The starting design is a nanobody of 124 residues, and its target is a MmcQ/YjbR family DNA-binding protein from Anaerolineae. All structures and outcomes here come from a prediction model, so real binding may differ.

Target sequence: MFAGGVMIFDDVRQIAMSFPAVEEHVVFGGPTFKVGKRFLASIAKIAPDTLVLKVPDQLEREYFLATKPDIYYMQPHYASFDCLLIRMTPAEAQEVRDLFEQAWRHYAPRRVVAAYDAANPAQKLS

Starting nanobody: QVQLQESGGGLVQAGDSLRLSCAASGRTGNIFAMGWFRQAPGKEREFVAGILRSDGSTHYADFVKGRFTISRDNVKNTVYLQMNSLKPEDTAVYYCAATEYAIILRRESDVDYWGQGTQVTVSS

The two are predicted to dock like this:
Amino acid sequence: MFAGGVMIFDDVRQIAMSFPAVEEHVVFGGPTFKVGKRFLASIAKIAPDTLVLKVPDQLEREYFLATKPDIYYMQPHYASFDCLLIRMTPAEAQEVRDLFEQAWRHYAPRRVVAAYDAANPAQKLS
Amino acid sequence: QVQLQESGGGLVQAGDSLRLSCAASGRTGNIFAMGWFRQAPGKEREFVAGILRSDGSTHYADFVKGRFTISRDNVKNTVYLQMNSLKPEDTAVYYCAATEYAIILRRESDVDYWGQGTQVTVSS
């Protein structure tokens, strides 16, 4: 578990794999995490310290881009894809975990999320 | 729902170039990959080229041999197929294709959304 230190890829892997039905693949030019065959996250090909993470919609993306641009950014070639680019080094682990959970809840099959919530009732806070 | 609209097909002579466009509309934010397939008369539909939304990686069928280039404009939500050095055997209906699955788009079974097709005819 993280203690607020600098994030590296192994920390991201630990976060991703903590959610049910998440699988790691390495066929897209680097580590890629999928849930239910849907893309969830990967390491950016041209920026190995940058995480590409799906978001539920573009409004949540805009909040992070506006409030923490040293950590969160976009590039034009991702403009139509519902994702956020995250610089791992300055990123805060708990915030990244919260973003992963939001993405996982949105993209995972509903039965998988329901089973997780039944097994973890203290984490149903929103 | 995602809708794909092709344009740019037509009749050309061998050796000519042609540029196909495919505009995606609707709920496109989860499209992971887009690409082109083609179907010549009496043949099965076959993969031509694909491009990933996540990093822009491109993939081509062997018969392309550097003659075709797939590209994208993510602001316009459009992919293009630049076809150079066209041959009569390139005559086919060209279909835009898209998938939300995190895969390299190469097989017809991988496609979630199809366009209606645009005819390309290359005369001798």

Numbering runs sequentially along each chain rather than following an antibody scheme. CDR1 hydrogen-bonds to the target's Lys54, Asp82 and Tyr107, and CDR2 lies along its Lys45, Tyr78 and Ser80. CDR3 meets a basic stretch of the target (Lys34, Lys37 and Arg38) and the aromatic Phe28 and Phe39. The binder's framework residue Asn74 reaches target His77 and Ser80. Each variant is made from the best design so far, called the template, and compared with it.

The first variant combines D55E in CDR2 with Y101E and I103E in CDR3. Asp55 rests against target Lys45 and Tyr101 against target Lys37, while Ile103 only grazes the target. The modelled interaction gets much stronger, and this becomes the template. Glu101 and Glu103 form salt bridges with Lys37 and Lys34, and the longer Glu55 hydrogen-bonds to target Tyr78 and the Lys45 backbone. Charge matching and extra reach probably both help, though their shares cannot be separated.

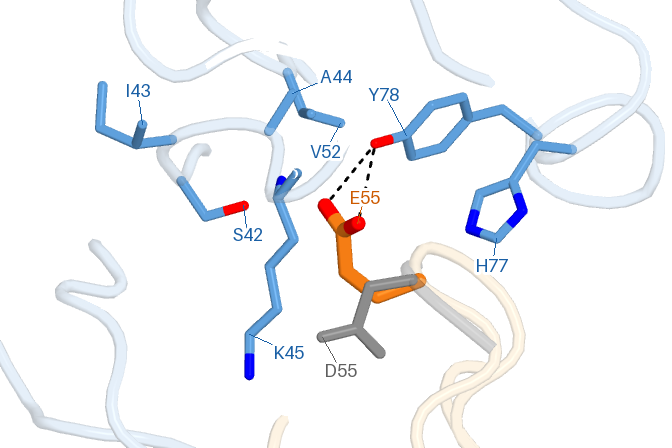
D55E near target Lys45, His77 and Tyr78, with the old side chain gray, the new one orange and target residues blue. Here and below, any dashes link polar atoms that lie close in one sampled model; a bond that most other predictions lack is treated as absent in the text.

G29S in CDR1 comes with S57D in CDR2. Gly29 bonds through its backbone to target Lys54 and Asp82, and Ser57 touches target Phe28. The variant comes out behind in the prediction. Asp57 gains a salt bridge with target Lys45, but Ser29 trades the backbone pairing with Asp82 for a side-chain bond, and binder Asn74 loses a bond to target Ser80. A side chain at 29 may disturb the close backbone fit.

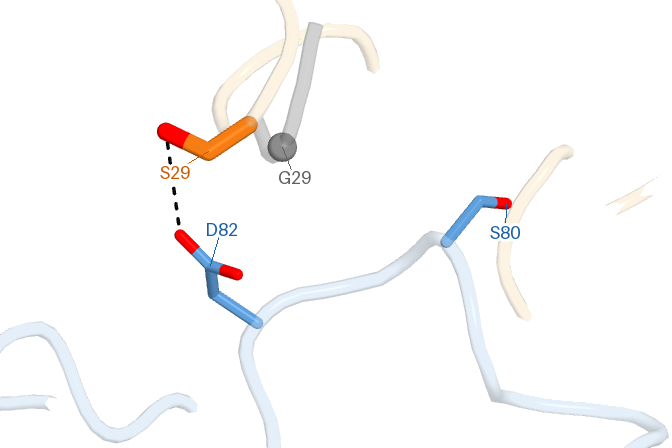
G29S beside target Ser80 and Asp82.

E55S and E103L remove two glutamates, one bonded to target Lys45 and Tyr78, the other paired with target Lys34. The modelled interaction is far weaker, with no reliable pose. Serine is presumably too short to do Glu55's job, and leucine cannot form a salt bridge.

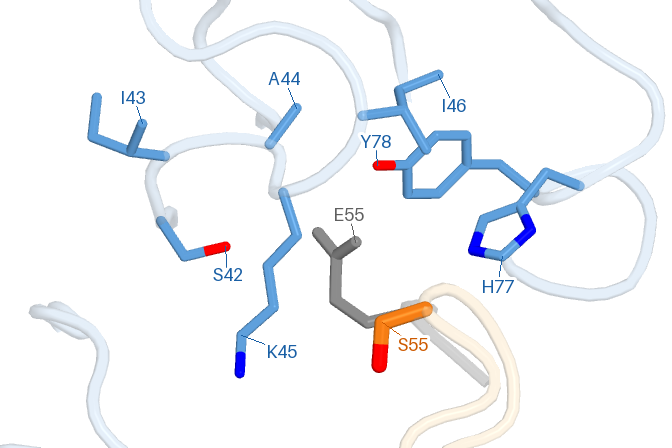
E55S, laid onto the template's pose, near target Lys45, His77 and Tyr78.

L52F and E55D both alter CDR2, where Leu52 leans on target Phe28 and Glu55 spans target Lys45 and Tyr78. This pair falls far behind in the prediction. Phe52 still meets Phe28, but Asp55 keeps only its packing against Lys45, and binder Arg53 lets go of target Ser80. The charge is unchanged, so size and reach are the likely issues.

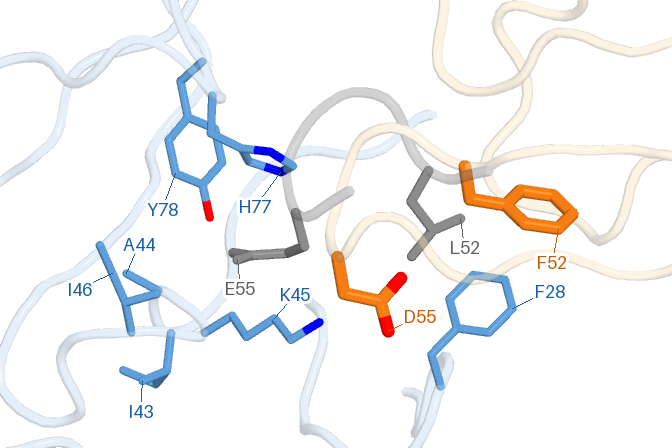
E55D and L52F with target Phe28, Lys45 and Tyr78.

Next are N30D in CDR1 and R53W in CDR2. Asn30 hydrogen-bonds to target Lys54 and Tyr107, and Arg53 to target Ser80. The modelled interaction strengthens, and both replacements enter the template. Asp30 keeps the Tyr107 bond and forms salt bridges with target Arg38 and Lys54, despite the like charge of target Asp82 nearby. Trp53 only brushes the target, so the new charge pairs seem the likelier source of the gain.

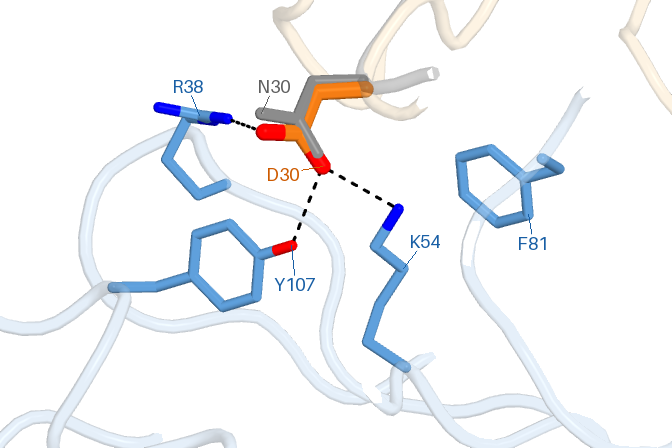
N30D among target Arg38, Lys54 and Tyr107.

E55D is now paired with E100W in CDR3. Glu55 bonds to target Tyr78, and Glu100 has a salt bridge with target Arg38. The prediction puts this variant well behind. Asp55 contacts target Lys45 and His77 but misses Tyr78, while Trp100 lies against target Lys37 and Arg38. Packing apparently cannot make up for the two lost polar links.

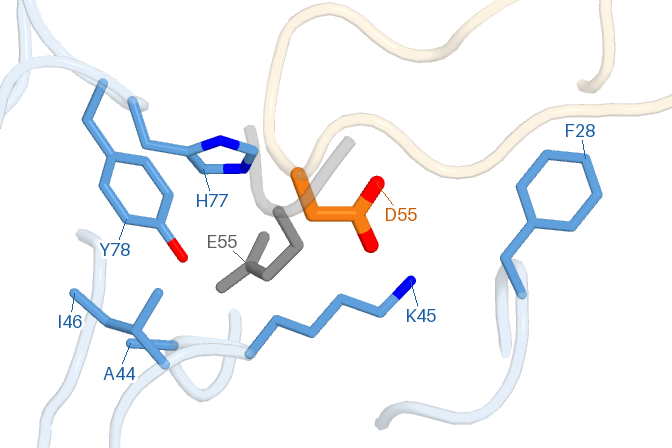
E55D near target Lys45, His77 and Tyr78.

F32L shrinks a CDR1 residue lying on target Val27 and Phe39, and E55R reverses the charge of the residue bonded to target Tyr78. The modelled interaction weakens sharply. Leu32 touches Phe39 and target Phe81, Arg55 bonds to the backbone of target Val27 and Ile43, and binder Ala102 loses its backbone bonds to target Lys34 and Lys37. A positive charge beside target Lys45 is plausibly unwelcome, and the disruption extends to CDR3.

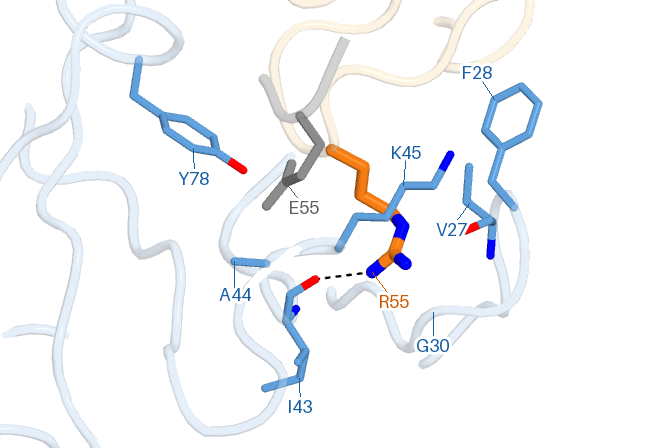
E55R near target Val27, Ile43 and Lys45, with the old binder laid onto the new pose.

D30N and E55D restore two starting residues, replacing the aspartate paired with target Arg38 and Lys54 and the glutamate bonded to target Tyr78. The variant comes out behind in the prediction. Asn30 hydrogen-bonds to Lys54 and target Tyr107 without any salt bridge, and Asp55 scarcely reaches the target. Either loss could account for the drop.

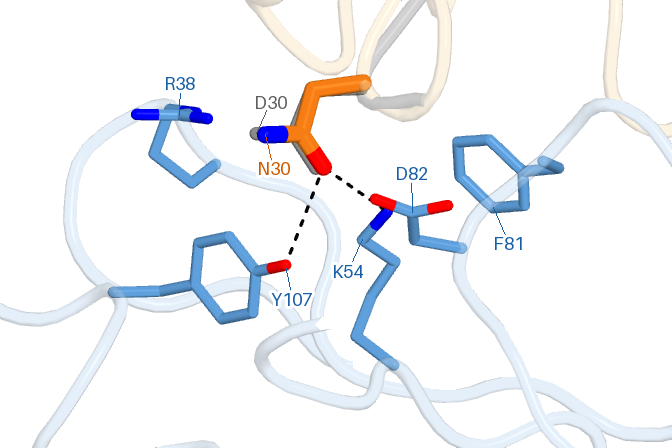
D30N among target Arg38, Lys54, Asp82 and Tyr107.

In CDR2, S54F and S57D replace a serine that hardly meets target His77 and Tyr78 and another that rests on target Phe28. The modelled interaction gets stronger, making this the template. Phe54 settles among target Phe28, Phe39, Val52, Tyr78 and Phe81, and Asp57 pairs with target Lys45. Filling that hydrophobic patch probably helps. The earlier setback with Asp57 may therefore have come from G29S.

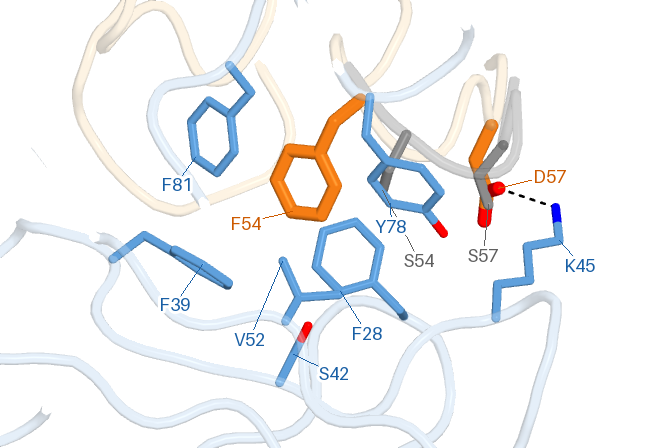
S54F and S57D with target Phe28, Phe39, Lys45, Val52, Tyr78 and Phe81.

E55T, G56S and A102P arrive together. Glu55 bonds to target Lys45 and Tyr78, Gly56 has no consistent contact, and Ala102 makes backbone bonds to target Lys34 and Lys37. In the prediction, the variant trails by a wide margin. Thr55 misses Tyr78, Ser56 adds little contact, and Pro102 packs against the target but loses both bonds. Proline has no backbone NH to donate, which likely contributes.

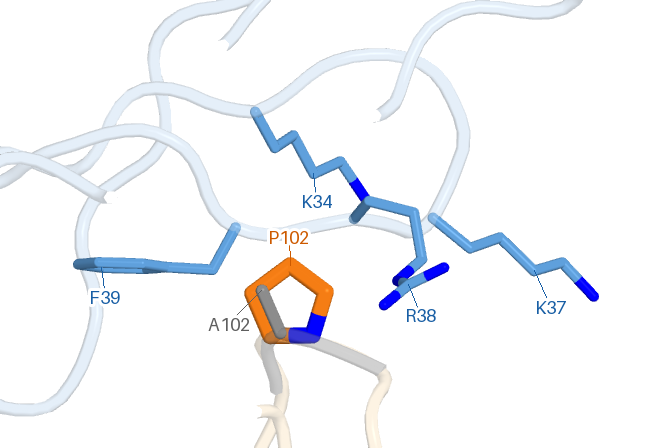
A102P against target Lys34, Lys37, Arg38 and Phe39.

F32A and W53L trim two aromatics: Phe32 covers target Val27, Phe28 and Phe39, and Trp53 by now bonds to target Ser80. The modelled interaction is about the same, and the template stays. Ala32 makes no lasting contact, Leu53 meets target Phe81, and the pose shifts so that binder Glu55 pairs with target Lys34. New contacts may offset the lost ones.

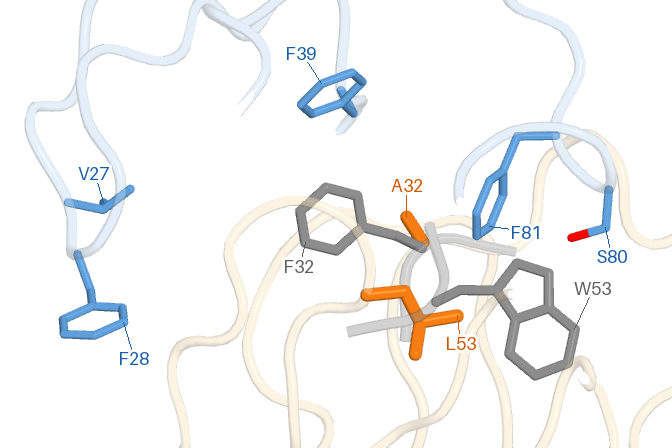
F32A and W53L with target Val27, Phe28, Phe39, Ser80 and Phe81.

G29Q and F54I replace the glycine paired with the backbone of target Asp82 and the phenylalanine in the hydrophobic patch. The modelled interaction becomes much weaker. Gln29 loses that backbone pairing, and Ile54 keeps target Phe39, Tyr78 and Phe81 but not Phe28 or Val52. Crowding at 29 is a plausible cause, though this pair cannot settle it.

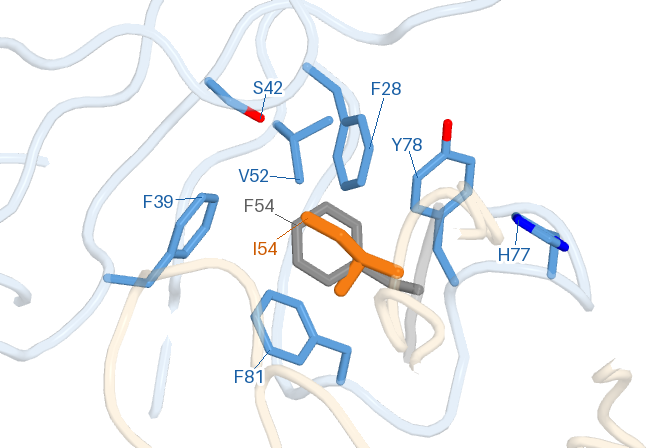
F54I among target Phe28, Phe39, Val52, Tyr78 and Phe81.

G29F, F54W and E101D enlarge the glycine beside target Asp82, enlarge the ring in the hydrophobic patch, and shorten the glutamate paired with target Lys37. The variant lands far behind in the prediction, without a dependable pose. Excess bulk may be responsible, but there are no trustworthy contacts to show it.

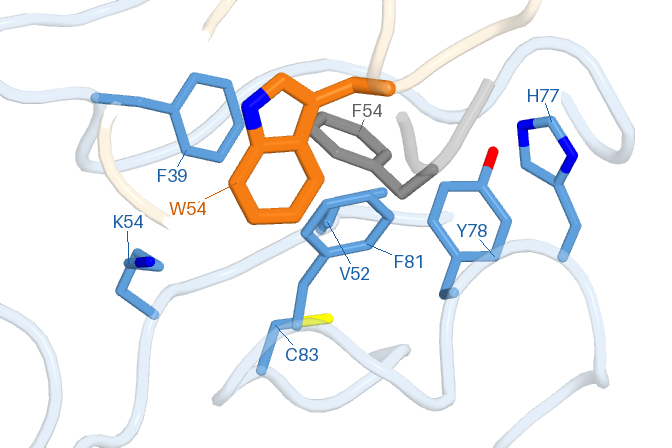
F54W near target Phe39, Val52, Tyr78 and Phe81.

W53R is combined with F54I. Trp53 bonds to target Ser80, and Phe54 fills the hydrophobic patch. This variant comes out ahead in the prediction and becomes the template. Arg53 both bonds to and packs against Ser80, while Ile54 touches target Phe28, Tyr78 and Phe81. In the framework, Asn74 gains a backbone bond to Ser80 and Val75 meets target Pro76, suggesting a better seat along that edge. Isoleucine can thus serve at 54, at least alongside Gly29 and Arg53.

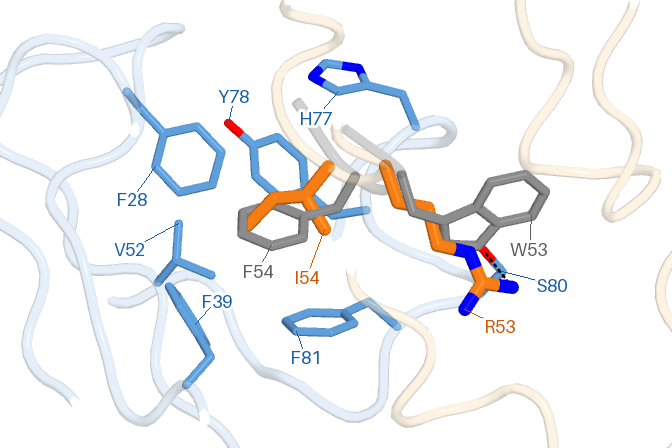
F54I and W53R with target Phe28, Tyr78, Ser80 and Phe81.

R53W and E100D change the arginine lying on target Ser80 and the glutamate paired with target Arg38. The modelled interaction gets weaker. Trp53 still bonds to Ser80, but the newly gained contacts of binder Asn74 and Val75 vanish. Asp100 keeps only a backbone bond to Arg38, probably being too short for the salt bridge.

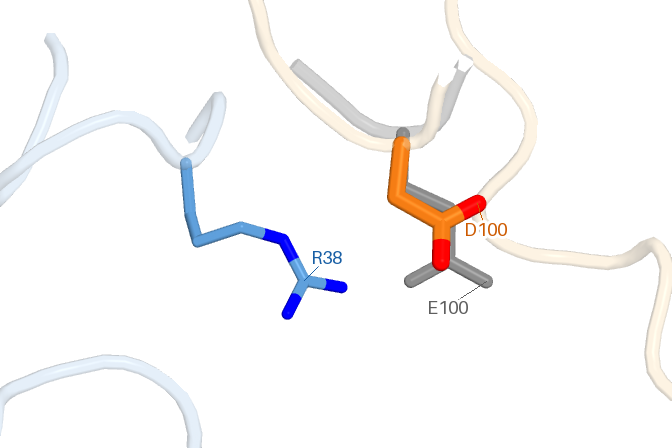
E100D beside target Arg38.

I31K in CDR1 accompanies L52F. Ile31 just skims target Phe81, and Leu52 sits against target Phe28. The prediction leaves the variant far behind and yields no credible pose. Lysine adds positive charge against a lysine-rich surface, and phenylalanine may crowd Phe28, but both explanations are conjecture.

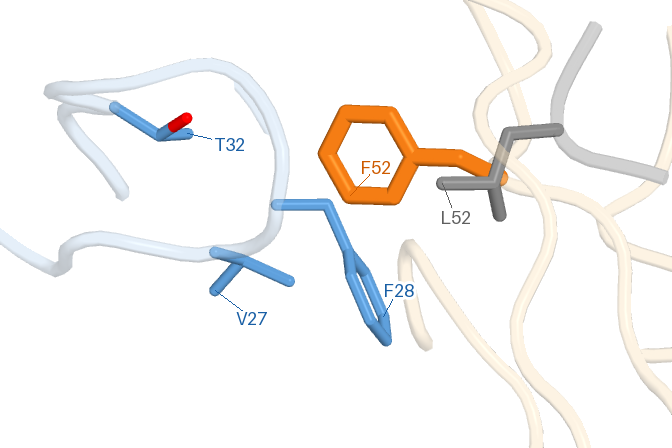
L52F near target Val27, Phe28 and Thr32.

D30F and A102W put large rings in place of Asp30, paired with target Arg38 and Lys54, and Ala102, whose backbone bonds to target Lys34 and Lys37. The modelled interaction is greatly weakened, and the pose is uncertain. Phenylalanine cannot form the salt bridges, and tryptophan is probably too large for so close an approach.

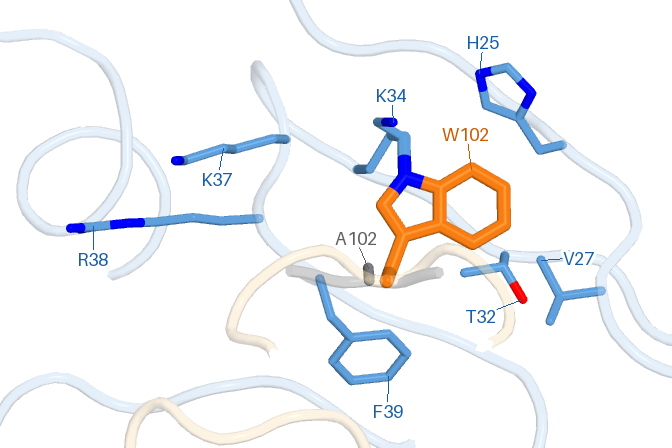
A102W near target Lys34, Lys37, Arg38 and Phe39.

G29Y, L52W and E100W introduce aromatics at the residues that meet target Asp82, Phe28 and Arg38, respectively. The variant finishes well behind in the prediction. Tyr29 and Trp52 add packing against target Phe81 and Val27, but the backbone pairing with Asp82, the salt bridge at 100 and binder Asp30's bond to target Tyr107 all disappear. Bulk seems a poor exchange for these links.

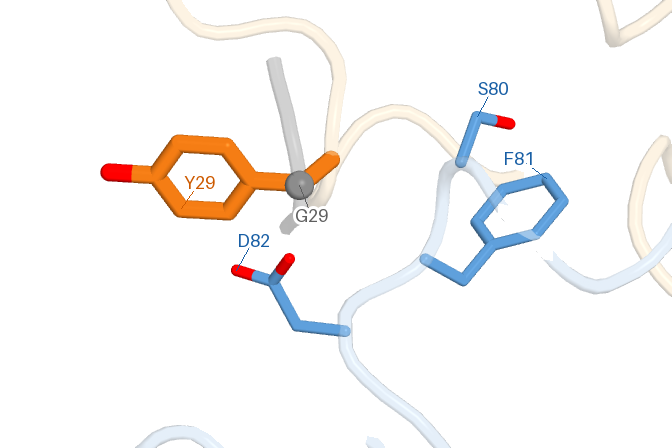
G29Y beside target Ser80, Phe81 and Asp82.

The best design overall is the template produced by W53R and F54I. Relative to the start it carries N30D, S54I, D55E, S57D, Y101E and I103E. Its modelled interaction is much stronger, and its interface is predicted with confidence.

Final nanobody: QVQLQESGGGLVQAGDSLRLSCAASGRTGDIFAMGWFRQAPGKEREFVAGILRIEGDTHYADFVKGRFTISRDNVKNTVYLQMNSLKPEDTAVYYCAATEEAEILRRESDVDYWGQGTQVTVSS

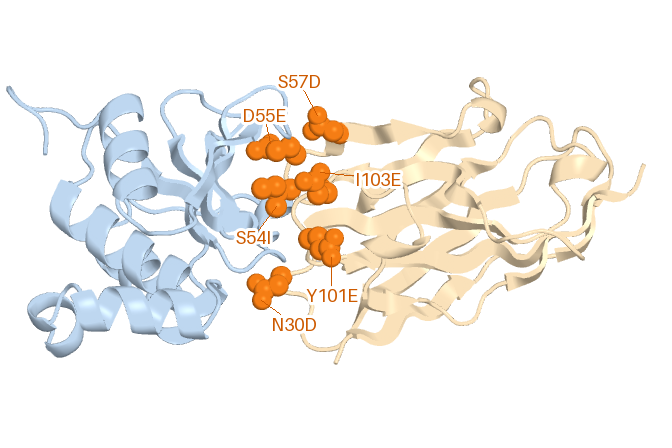
The final complex, with the target pale blue, the binder pale orange and side chains that differ from the start as orange spheres.

Against this target, the predictions favor acidic side chains facing its basic residues: binder Asp30 for Arg38 and Lys54, Asp57 for Lys45, Glu100 for Arg38, Glu101 for Lys37 and Glu103 for Lys34. Length appears to matter too, especially at binder position 55, where glutamate reaches target Tyr78 and every variant that replaces it falls behind. The target's aromatic patch suits a hydrophobic isoleucine or phenylalanine at binder position 54, flanked by Leu52 and Phe32, though a shifted pose can do without Phe32. Binder Arg53, Asn74 and Val75 hold the edge from target Pro76 to Ser80.

The predictions also favor keeping binder Gly29 and Ala102, small residues whose backbones bond directly to the target. They argue against larger residues at 29, 52 and 102, proline at 102, added positive charge, and trading salt bridges for hydrophobic bulk. Since every variant changes several residues at once, these preferences are inferences from recurring patterns rather than isolated effects.